# Mutations at the interface of a nanobody and an Erwinia pyrifoliae tail fiber assembly protein

The starting design is a 120-residue nanobody, modelled with its framework face and CDR3 against a helical patch and adjoining loops of a tail fiber assembly protein from Erwinia pyrifoliae.

Target: MKKYGIFKNYIPTPGTHAGALAAQFSAQFICDAQGNDWYELQHSFSDDTIKIVYDSAGVIQCASTDASTLWPSDACIAEINKNQLPKDFELPINTDGWQFDGKKIVPRAYTQEELQEKAGLIKENLLQLASDKIAPLRDAQELDIATDNEINELKLWMTYRVQINRIDITNAPNIKWPGMPDVSRR

Starting design: QVQLQESGGGLVQAGGSLRLSCAASGSTISSYYMDWDRQAPGKQRELVATIATDGSTNYADSVKGRFTISRDNAKNTVYLQMNSLKPEDTAVYYCNAFKLHGYRIQGDYWGQGTQVTVSS

This is the structural model for those sequences.
Amino acid sequence: MKKYGIFKNYIPTPGTHAGALAAQFSAQFICDAQGNDWYELQHSFSDDTIKIVYDSAGVIQCASTDASTLWPSDACIAEINKNQLPKDFELPINTDGWQFDGKKIVPRAYTQEELQEKAGLIKENLLQLASDKIAPLRDAQELDIATDNEINELKLWMTYRVQINRIDITNAPNIKWPGMPDVSRR
Amino acid sequence: QVQLQESGGGLVQAGGSLRLSCAASGSTISSYYMDWDRQAPGKQRELVATIATDGSTNYADSVKGRFTISRDNAKNTVYLQMNSLKPEDTAVYYCNAFKLHGYRIQGDYWGQGTQVTVSS
Repeated sequence: MKKYGIFKNYIPTPGTHAGALAAQFSAQFICDAQGNDWYELQHSFSDDTIKIVYDSAGVIQCASTDASTLWPSDACIAEINKNQLPKDFELPINTDGWQFDGKKIVPRAYTQEELQEKAGLIKENLLQLASDKIAPLRDAQELDIATDNEINELKLWMTYRVQINRIDITNAPNIKWPGMPDVSRR
Repeated sequence: QVQLQESGGGLVQAGGSLRLSCAASGSTISSYYMDWDRQAPGKQRELVATIATDGSTNYADSVKGRFTISRDNAKNTVYLQMNSLKPEDTAVYYCNAFKLHGYRIQGDYWGQGTQVTVSS
């Protein structure tokens, strides 16, 4: 398994091709701990493999079959065979839920602080959603033009917002989120 | 994927001229920066001339006024016209194609090189 990193910025030697590109175009260069240049290393990978970029905690930040689209600055890279991918792993990566354990891609193990932060974001988003649903329904009620359906919906969303507000995020990940009111109705 | 093939190298007397060609295949070069590099025995590869996607050019000081880089996107080919050749121009000349995405190089493709030998 090919693994490289941590990559850091470096200034290529003046008078070389790399040094000229850096000077002429302000092109950026990174190398691994052994001084291997990232643009040069790209040629060592197979087109048929997945290249993963992961941080010092092993969290996978991006991945591609084409290494030239990746920039492992302050990070590491590993080459993974497609047959070693977890069943749910898909490209492009649009989740923070994967990590590299040094041998394979595994589901991310979150810290308690990270779990509480994620729960806090969920709570905040649900409170805002509920508030956005409540506002026009409450206006309709205040103006005495709310339909019977609008009055019922208002009660459901207000009840939901109270339930969400009472959630204690320190219990993450063991949080039982209240069911959102059925907006499809009936 | 771009494949590059240089041609037009050879042996030439000092003061003479050569025209190098770099034929590209696999993709069009219209979106690529193209350059010529050279590597003399015992030296590191150096950038000689660059031509941008908009046709603007840049040259190493050692070749300014003597060398001209040009591109023909319809033929998918880049040229290096080398005039007033000196023994110091003796090297393997390489064609390179790359894109810039911000400050990052993408798609850094190299040819196999063509030998230019300038005798005194």

Numbering is sequential along each chain and follows no antibody scheme. Binder framework residues Asp37, Leu47 and Trp110 gather around target His17, while binder Tyr33, Thr50, Phe98 and Leu100 meet target Phe25. In CDR3, Tyr103 pairs its backbone with that of target Gln28, and Ile105 lies against target Leu21, Ala27, Phe29 and Tyr39.

All structures and binding outcomes here are computational estimates, not measurements. Each variant is built on and compared with the template, the best design so far. Mutated residues are always the binder's.

## 1. Tyr33→Asn/Arg104→Ile

Tyr33 in CDR1 touches target Phe25, and Arg104 in CDR3 touches target Trp71. With these mutations, affinity is predicted to increase, and the variant becomes the template. Both new residues keep the same partners. Isoleucine may suit the indole ring better than a flexible, charged arginine does, but neither mutation is tested alone.

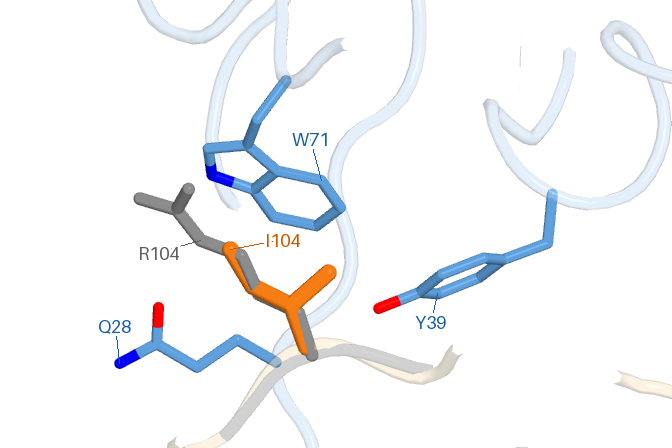
Arg104→Ile near target Gln28, Tyr39 and Trp71, with the old side chain gray, the new one orange and target residues blue. Throughout, dashed lines are the polar contacts of just the one model drawn; only those that persist from model to model count as bonds in the text.

## 2. Asn33→Leu/Asp35→Gln

In CDR1, Asn33 contacts target Phe25, and Asp35 grazes target His17 and Leu21. The prediction is a large regression from the template. The variant cannot be placed reliably on the target. The longer glutamine might crowd the helix, though no contacts are available to confirm this.

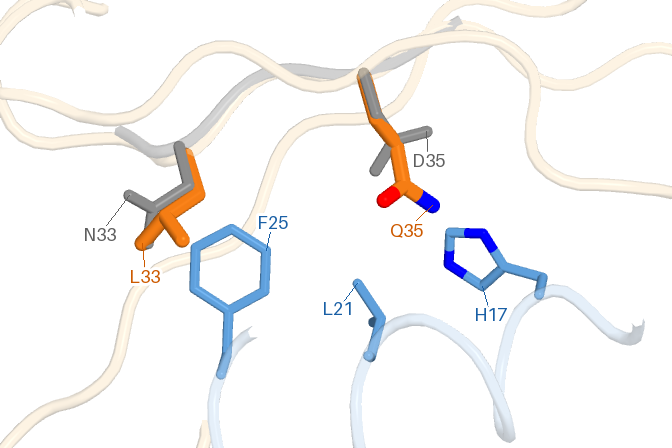
Asp35→Gln and Asn33→Leu overlaid on the template's pose, with target His17, Leu21 and Phe25.

## 3. Thr50→Tyr/Ile104→Tyr

In the template, CDR2 residue Thr50 hydrogen-bonds to target Gln24 and touches Phe25, while Ile104 meets target Trp71. The pair loses heavily in predicted binding. Tyr50 still touches both partners but lacks the hydrogen bond, and binder Asn58 loses contact with Gln24. New contacts from Tyr104 to target Gln28 and from binder Gln44 to target Thr16 apparently do not offset that disturbance.

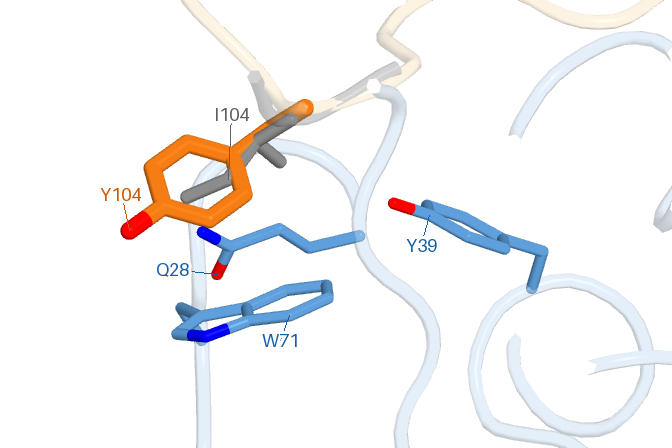
Ile104→Tyr with target Gln28, Tyr39 and Trp71.

## 4. Ser31→Thr/Ser56→Thr

Neither Ser31 in CDR1 nor Ser56 in CDR2 consistently touches the target. Computed binding is essentially unaltered, and the template is kept. The threonines also make no lasting contact, so their added methyl groups probably have nothing to engage.

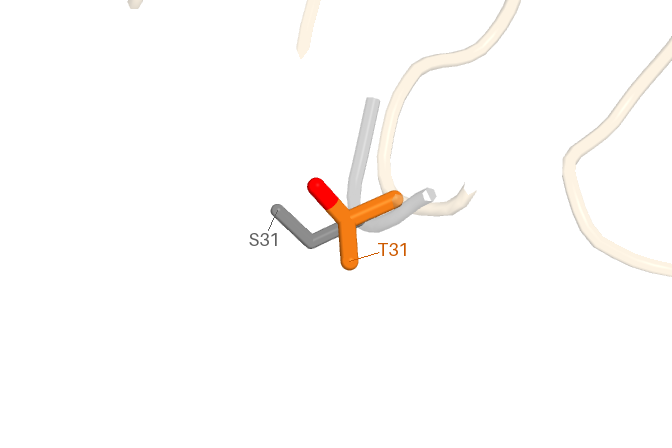
Ser31→Thr, with no target residue close enough to draw.

## 5. Asn33→Ile/Asn96→Ser/Phe98→Asp/Tyr103→Ser

Asn33 touches target Phe25, Asn96 skims target His17, Phe98 covers target Leu21 and Phe25, and Tyr103 lies along target Ser26 and Gln28. In the modelled complex, this is a strongly affinity-reducing change. No dependable binding geometry emerges. Removing two aromatic rings and setting a carboxylate against a hydrophobic patch are plausible causes.

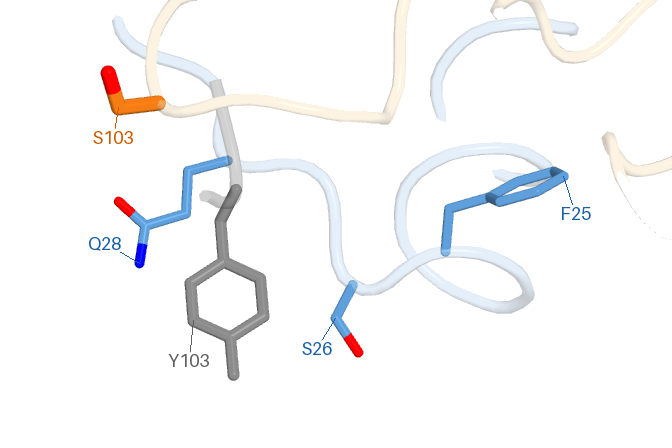
Tyr103→Ser overlaid on the template's pose, with target Phe25, Ser26 and Gln28.

## 6. Asn33→Gln/Thr50→Ile/Ile104→Leu/Ile105→Tyr

Asn33 and Thr50 border target Phe25, Ile104 meets target Trp71, and Ile105 sits among target Ala27, Phe29 and Tyr39. With this set, affinity is expected to fall sharply. The binder's placement becomes uncertain. Ile50 cannot form threonine's side-chain hydrogen bond to target Gln24, and tyrosine may be too large at position 105.

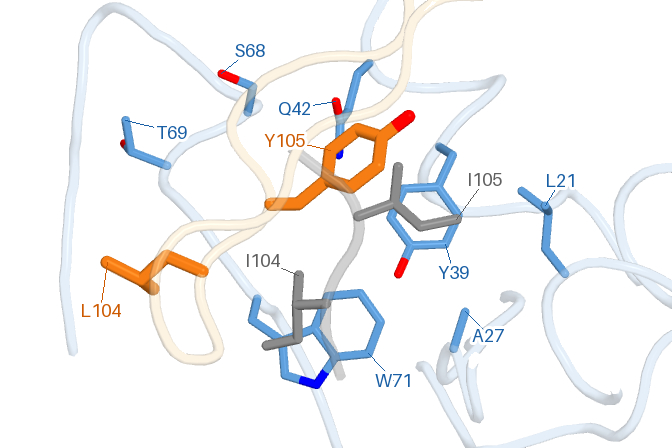
Ile105→Tyr and Ile104→Leu overlaid on the template's pose, with target residues including Leu21, Ala27, Tyr39 and Trp71.

## 7. Asn33→Val/Tyr103→Trp

Asn33 rests against target Phe25, and Tyr103 against target Ser26 and Gln28. The computed result is a major step back from the template. Val33 still touches Phe25 and Trp103 keeps the backbone bond to Gln28, but the Ser26 contact disappears and the binder shifts. The larger indole may fit this loop less well.

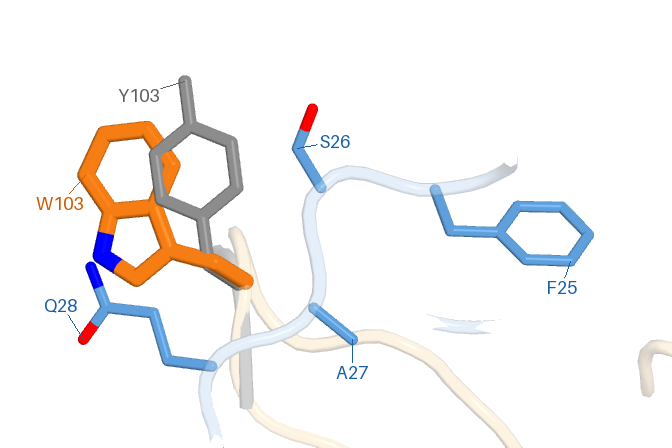
Tyr103→Trp with target Phe25, Ser26, Ala27 and Gln28.

## 8. Thr28→Ser/Gln106→Thr

Thr28 in CDR1 has no regular partner on the target, and Gln106 in CDR3 only brushes target Ser68. The pair is about neutral for predicted binding and is not adopted. Neither new residue holds a contact, which suggests that Ser68 contributes little.

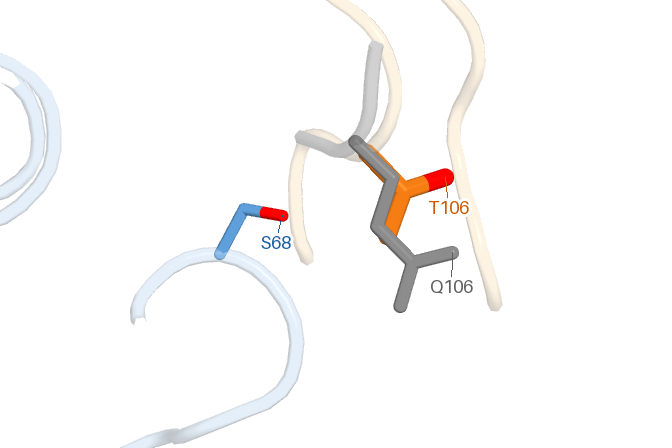
Gln106→Thr with target Ser68.

## 9. Thr50→Asp/Leu100→Phe/Tyr103→Phe/Ile105→Arg

Thr50 and Leu100 touch target Phe25, Tyr103 pairs with target Gln28, and Ile105 contacts target Ala27, Phe29 and Tyr39. The calculation gives much weaker binding. It yields no trustworthy arrangement of the complex. The new charges at positions 50 and 105 would probably be costly to bury beside nonpolar groups.

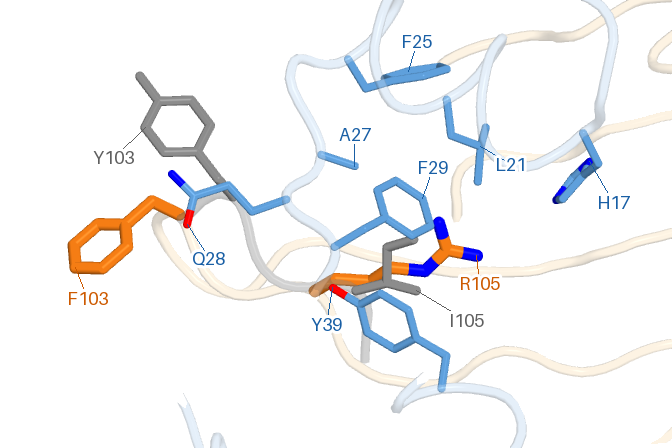
Ile105→Arg and Tyr103→Phe overlaid on the template's pose, with target residues including Ala27, Gln28, Phe29 and Tyr39.

## 10. Asn33→Gly/Asp35→His/Leu100→Ile/Tyr103→Phe

Asn33 and Leu100 contact target Phe25, Asp35 lightly touches target His17 and Leu21, and Tyr103 meets target Ser26 and Gln28. The combination greatly reduces modelled affinity. Gly33 loses Phe25 and His35 settles against His17, while Ile100 and Phe103 preserve the earlier contacts. A more flexible CDR1 or crowding at His17 could be responsible, but the contacts do not decide it.

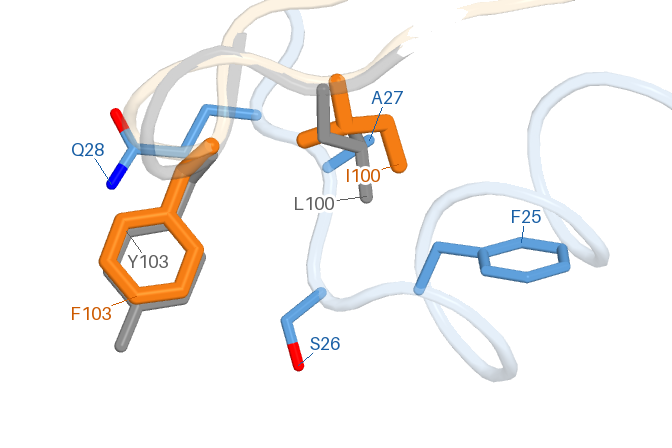
Tyr103→Phe and Leu100→Ile with target Phe25, Ser26, Ala27 and Gln28.

## 11. Asn96→His/Phe98→Met/Tyr103→Phe/Ile104→Phe

Asn96 grazes target His17, Phe98 covers target Leu21 and Phe25, Tyr103 meets target Ser26 and Gln28, and Ile104 meets target Trp71. In the prediction, this looks like a far worse binder than the template. Its position on the target is unresolved, leaving the cause open. Hydrophobic character at 98, 103 and 104 appears insufficient by itself.

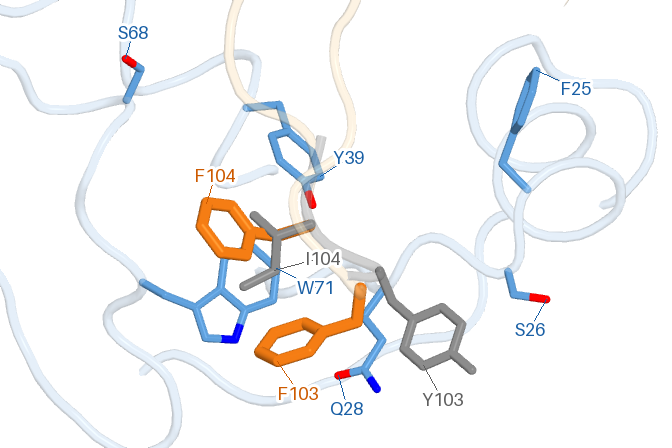
Tyr103→Phe and Ile104→Phe with target residues including Ser26, Gln28, Tyr39 and Trp71.

## 12. Phe98→Ile/Tyr103→Trp

Phe98 lies on target Leu21 and Phe25, and Tyr103 on target Ser26 and Gln28. With both replaced, affinity is predicted to decrease. Ile98 keeps both partners, while Trp103 adds a hydrogen bond to Gln28 but again loses Ser26. Target His17 parts from binder Asp37 and Leu47 and bonds to binder Asp108 instead. The lost framework contacts may outweigh the new bonds.

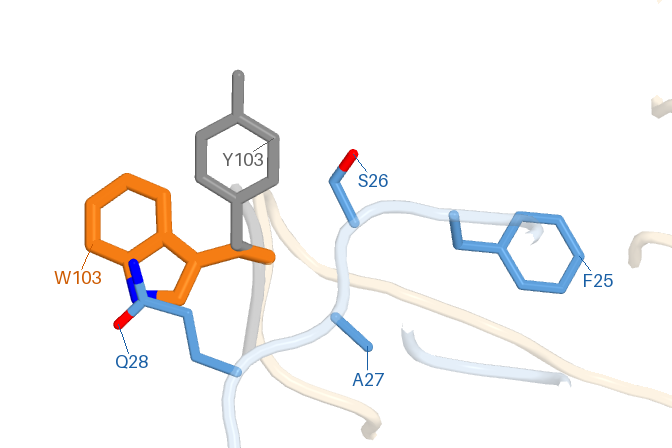
Tyr103→Trp with target Phe25, Ser26, Ala27 and Gln28.

## 13. Thr50→His/Ile105→Asn

Thr50 bonds to target Gln24, and Ile105 nestles against target Ala27, Phe29 and Tyr39. This pair loses by a wide margin in computed binding. No reliable complex results. Asparagine is probably too polar for its nonpolar neighbors, and histidine may be too bulky at position 50.

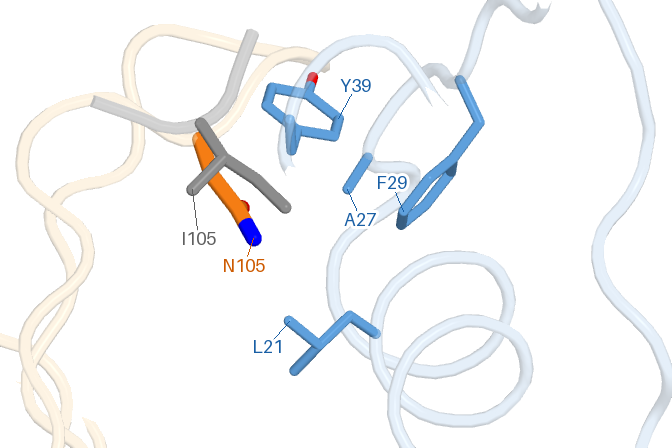
Ile105→Asn overlaid on the template's pose, with target Leu21, Ala27, Phe29 and Tyr39.

## 14. Phe98→Asn/Tyr103→Met

Phe98 contacts target Leu21 and Phe25, while Tyr103 runs beside target Ser26 and Gln28. Computed binding is far weaker. The binder finds no well-defined position. As in variant 5, both rings are gone and position 98 is polar, which likely leaves the hydrophobic patch poorly covered.

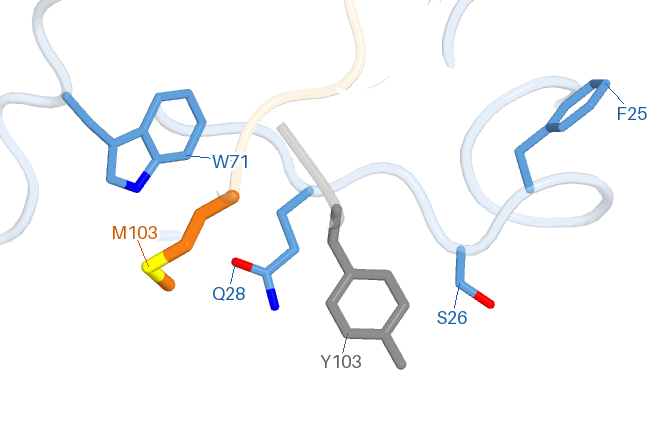
Tyr103→Met overlaid on the template's pose, with target Phe25, Ser26, Gln28 and Trp71.

## 15. Thr28→Ser/Lys99→Arg/His101→Pro/Gln106→Thr

Thr28 and the CDR3 residues Lys99 and His101 make no persistent target contact, and Gln106 just reaches target Ser68. In the modelled complex, the change is affinity-enhancing, and all four mutations enter the template. None of the new residues steadily touches the target, but binder Leu100 gains a contact with target Ala27.

The mutations at 28 and 106 are about neutral in variant 8, which points to Arg99, Pro101 or both. Proline restricts the backbone and may hold CDR3 in a favorable shape, although its effect is not isolated.

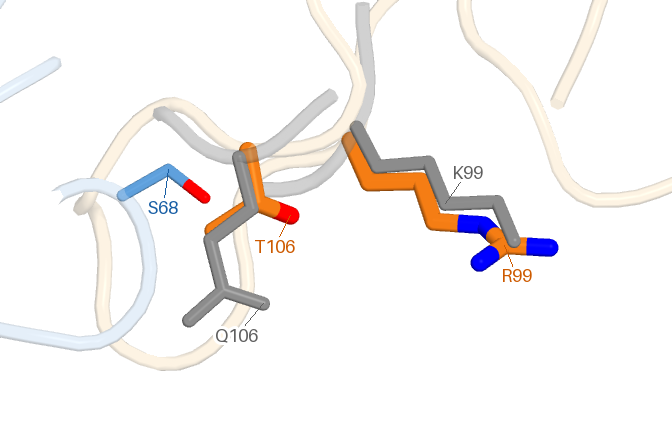
Gln106→Thr and Lys99→Arg with target Ser68.

## 16. Ala52→Thr/Tyr103→Gly/Thr106→Leu/Asp108→Phe

Ala52 in CDR2 skims target Phe25, and Tyr103 meets target Ser26 and Gln28. Thr106 and Asp108 have no stable target partners. The variant is predicted to be a much poorer binder than the template. Its placement is unreliable, possibly because glycine removes the ring and loosens the backbone that pairs with Gln28.

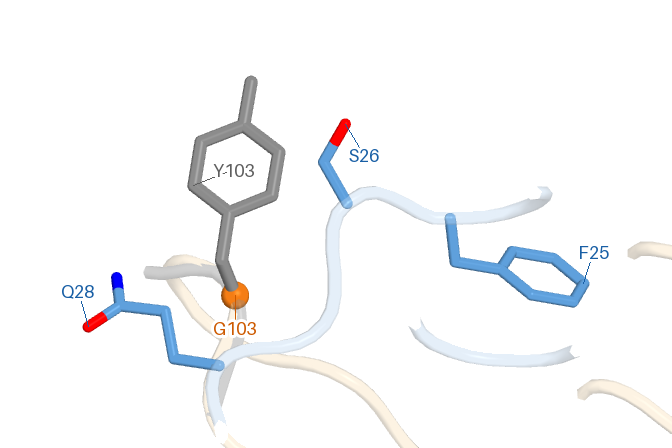
Tyr103→Gly with target Phe25, Ser26 and Gln28.

## The resulting design and what the target favors

The best design is variant 15, which carries Thr28→Ser/Tyr33→Asn/Lys99→Arg/His101→Pro/Arg104→Ile/Gln106→Thr. Its predicted binding is far better than that of the starting design, and its interface is modelled with moderate confidence.

Final design: QVQLQESGGGLVQAGGSLRLSCAASGSSISSYNMDWDRQAPGKQRELVATIATDGSTNYADSVKGRFTISRDNAKNTVYLQMNSLKPEDTAVYYCNAFRLPGYIITGDYWGQGTQVTVSS

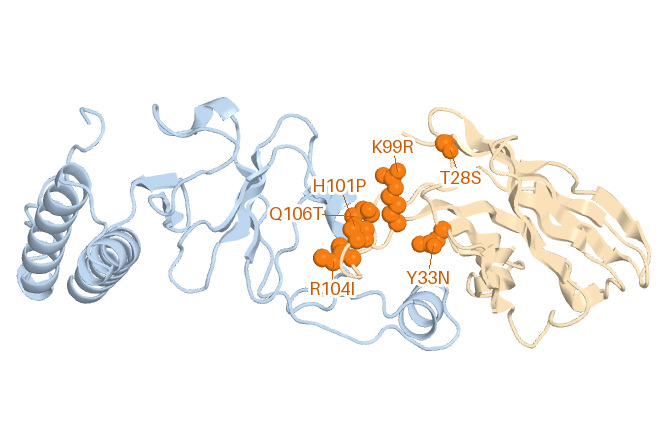
The final complex, with the target pale blue, the binder pale orange and side chains that differ from the start as orange spheres.

The predictions favor a binder that surrounds target His17 with a hydrogen-bonding Asp37 and the hydrophobic Leu47 and Trp110, and offers target Gln24 a small hydroxyl side chain, Thr50. In CDR3, they favor nonpolar side chains of the appropriate shape: Phe98 on target Leu21 and Phe25, Leu100 on target Phe25 and Ala27, Ile104 on target Trp71, and Ile105 among target Ala27, Phe29 and Tyr39. Tyr103 adds contact with target Ser26 and backbone pairing with target Gln28. Loop positions without direct contacts, such as 99 and 101, may help indirectly.

The predictions disfavor variants with polar or charged residues at 98 or 105, bulky rings at 50 or 105, larger residues at 35, or any tested replacement of Thr50 or Tyr103. Because every variant combines mutations, these preferences at single positions remain inferences.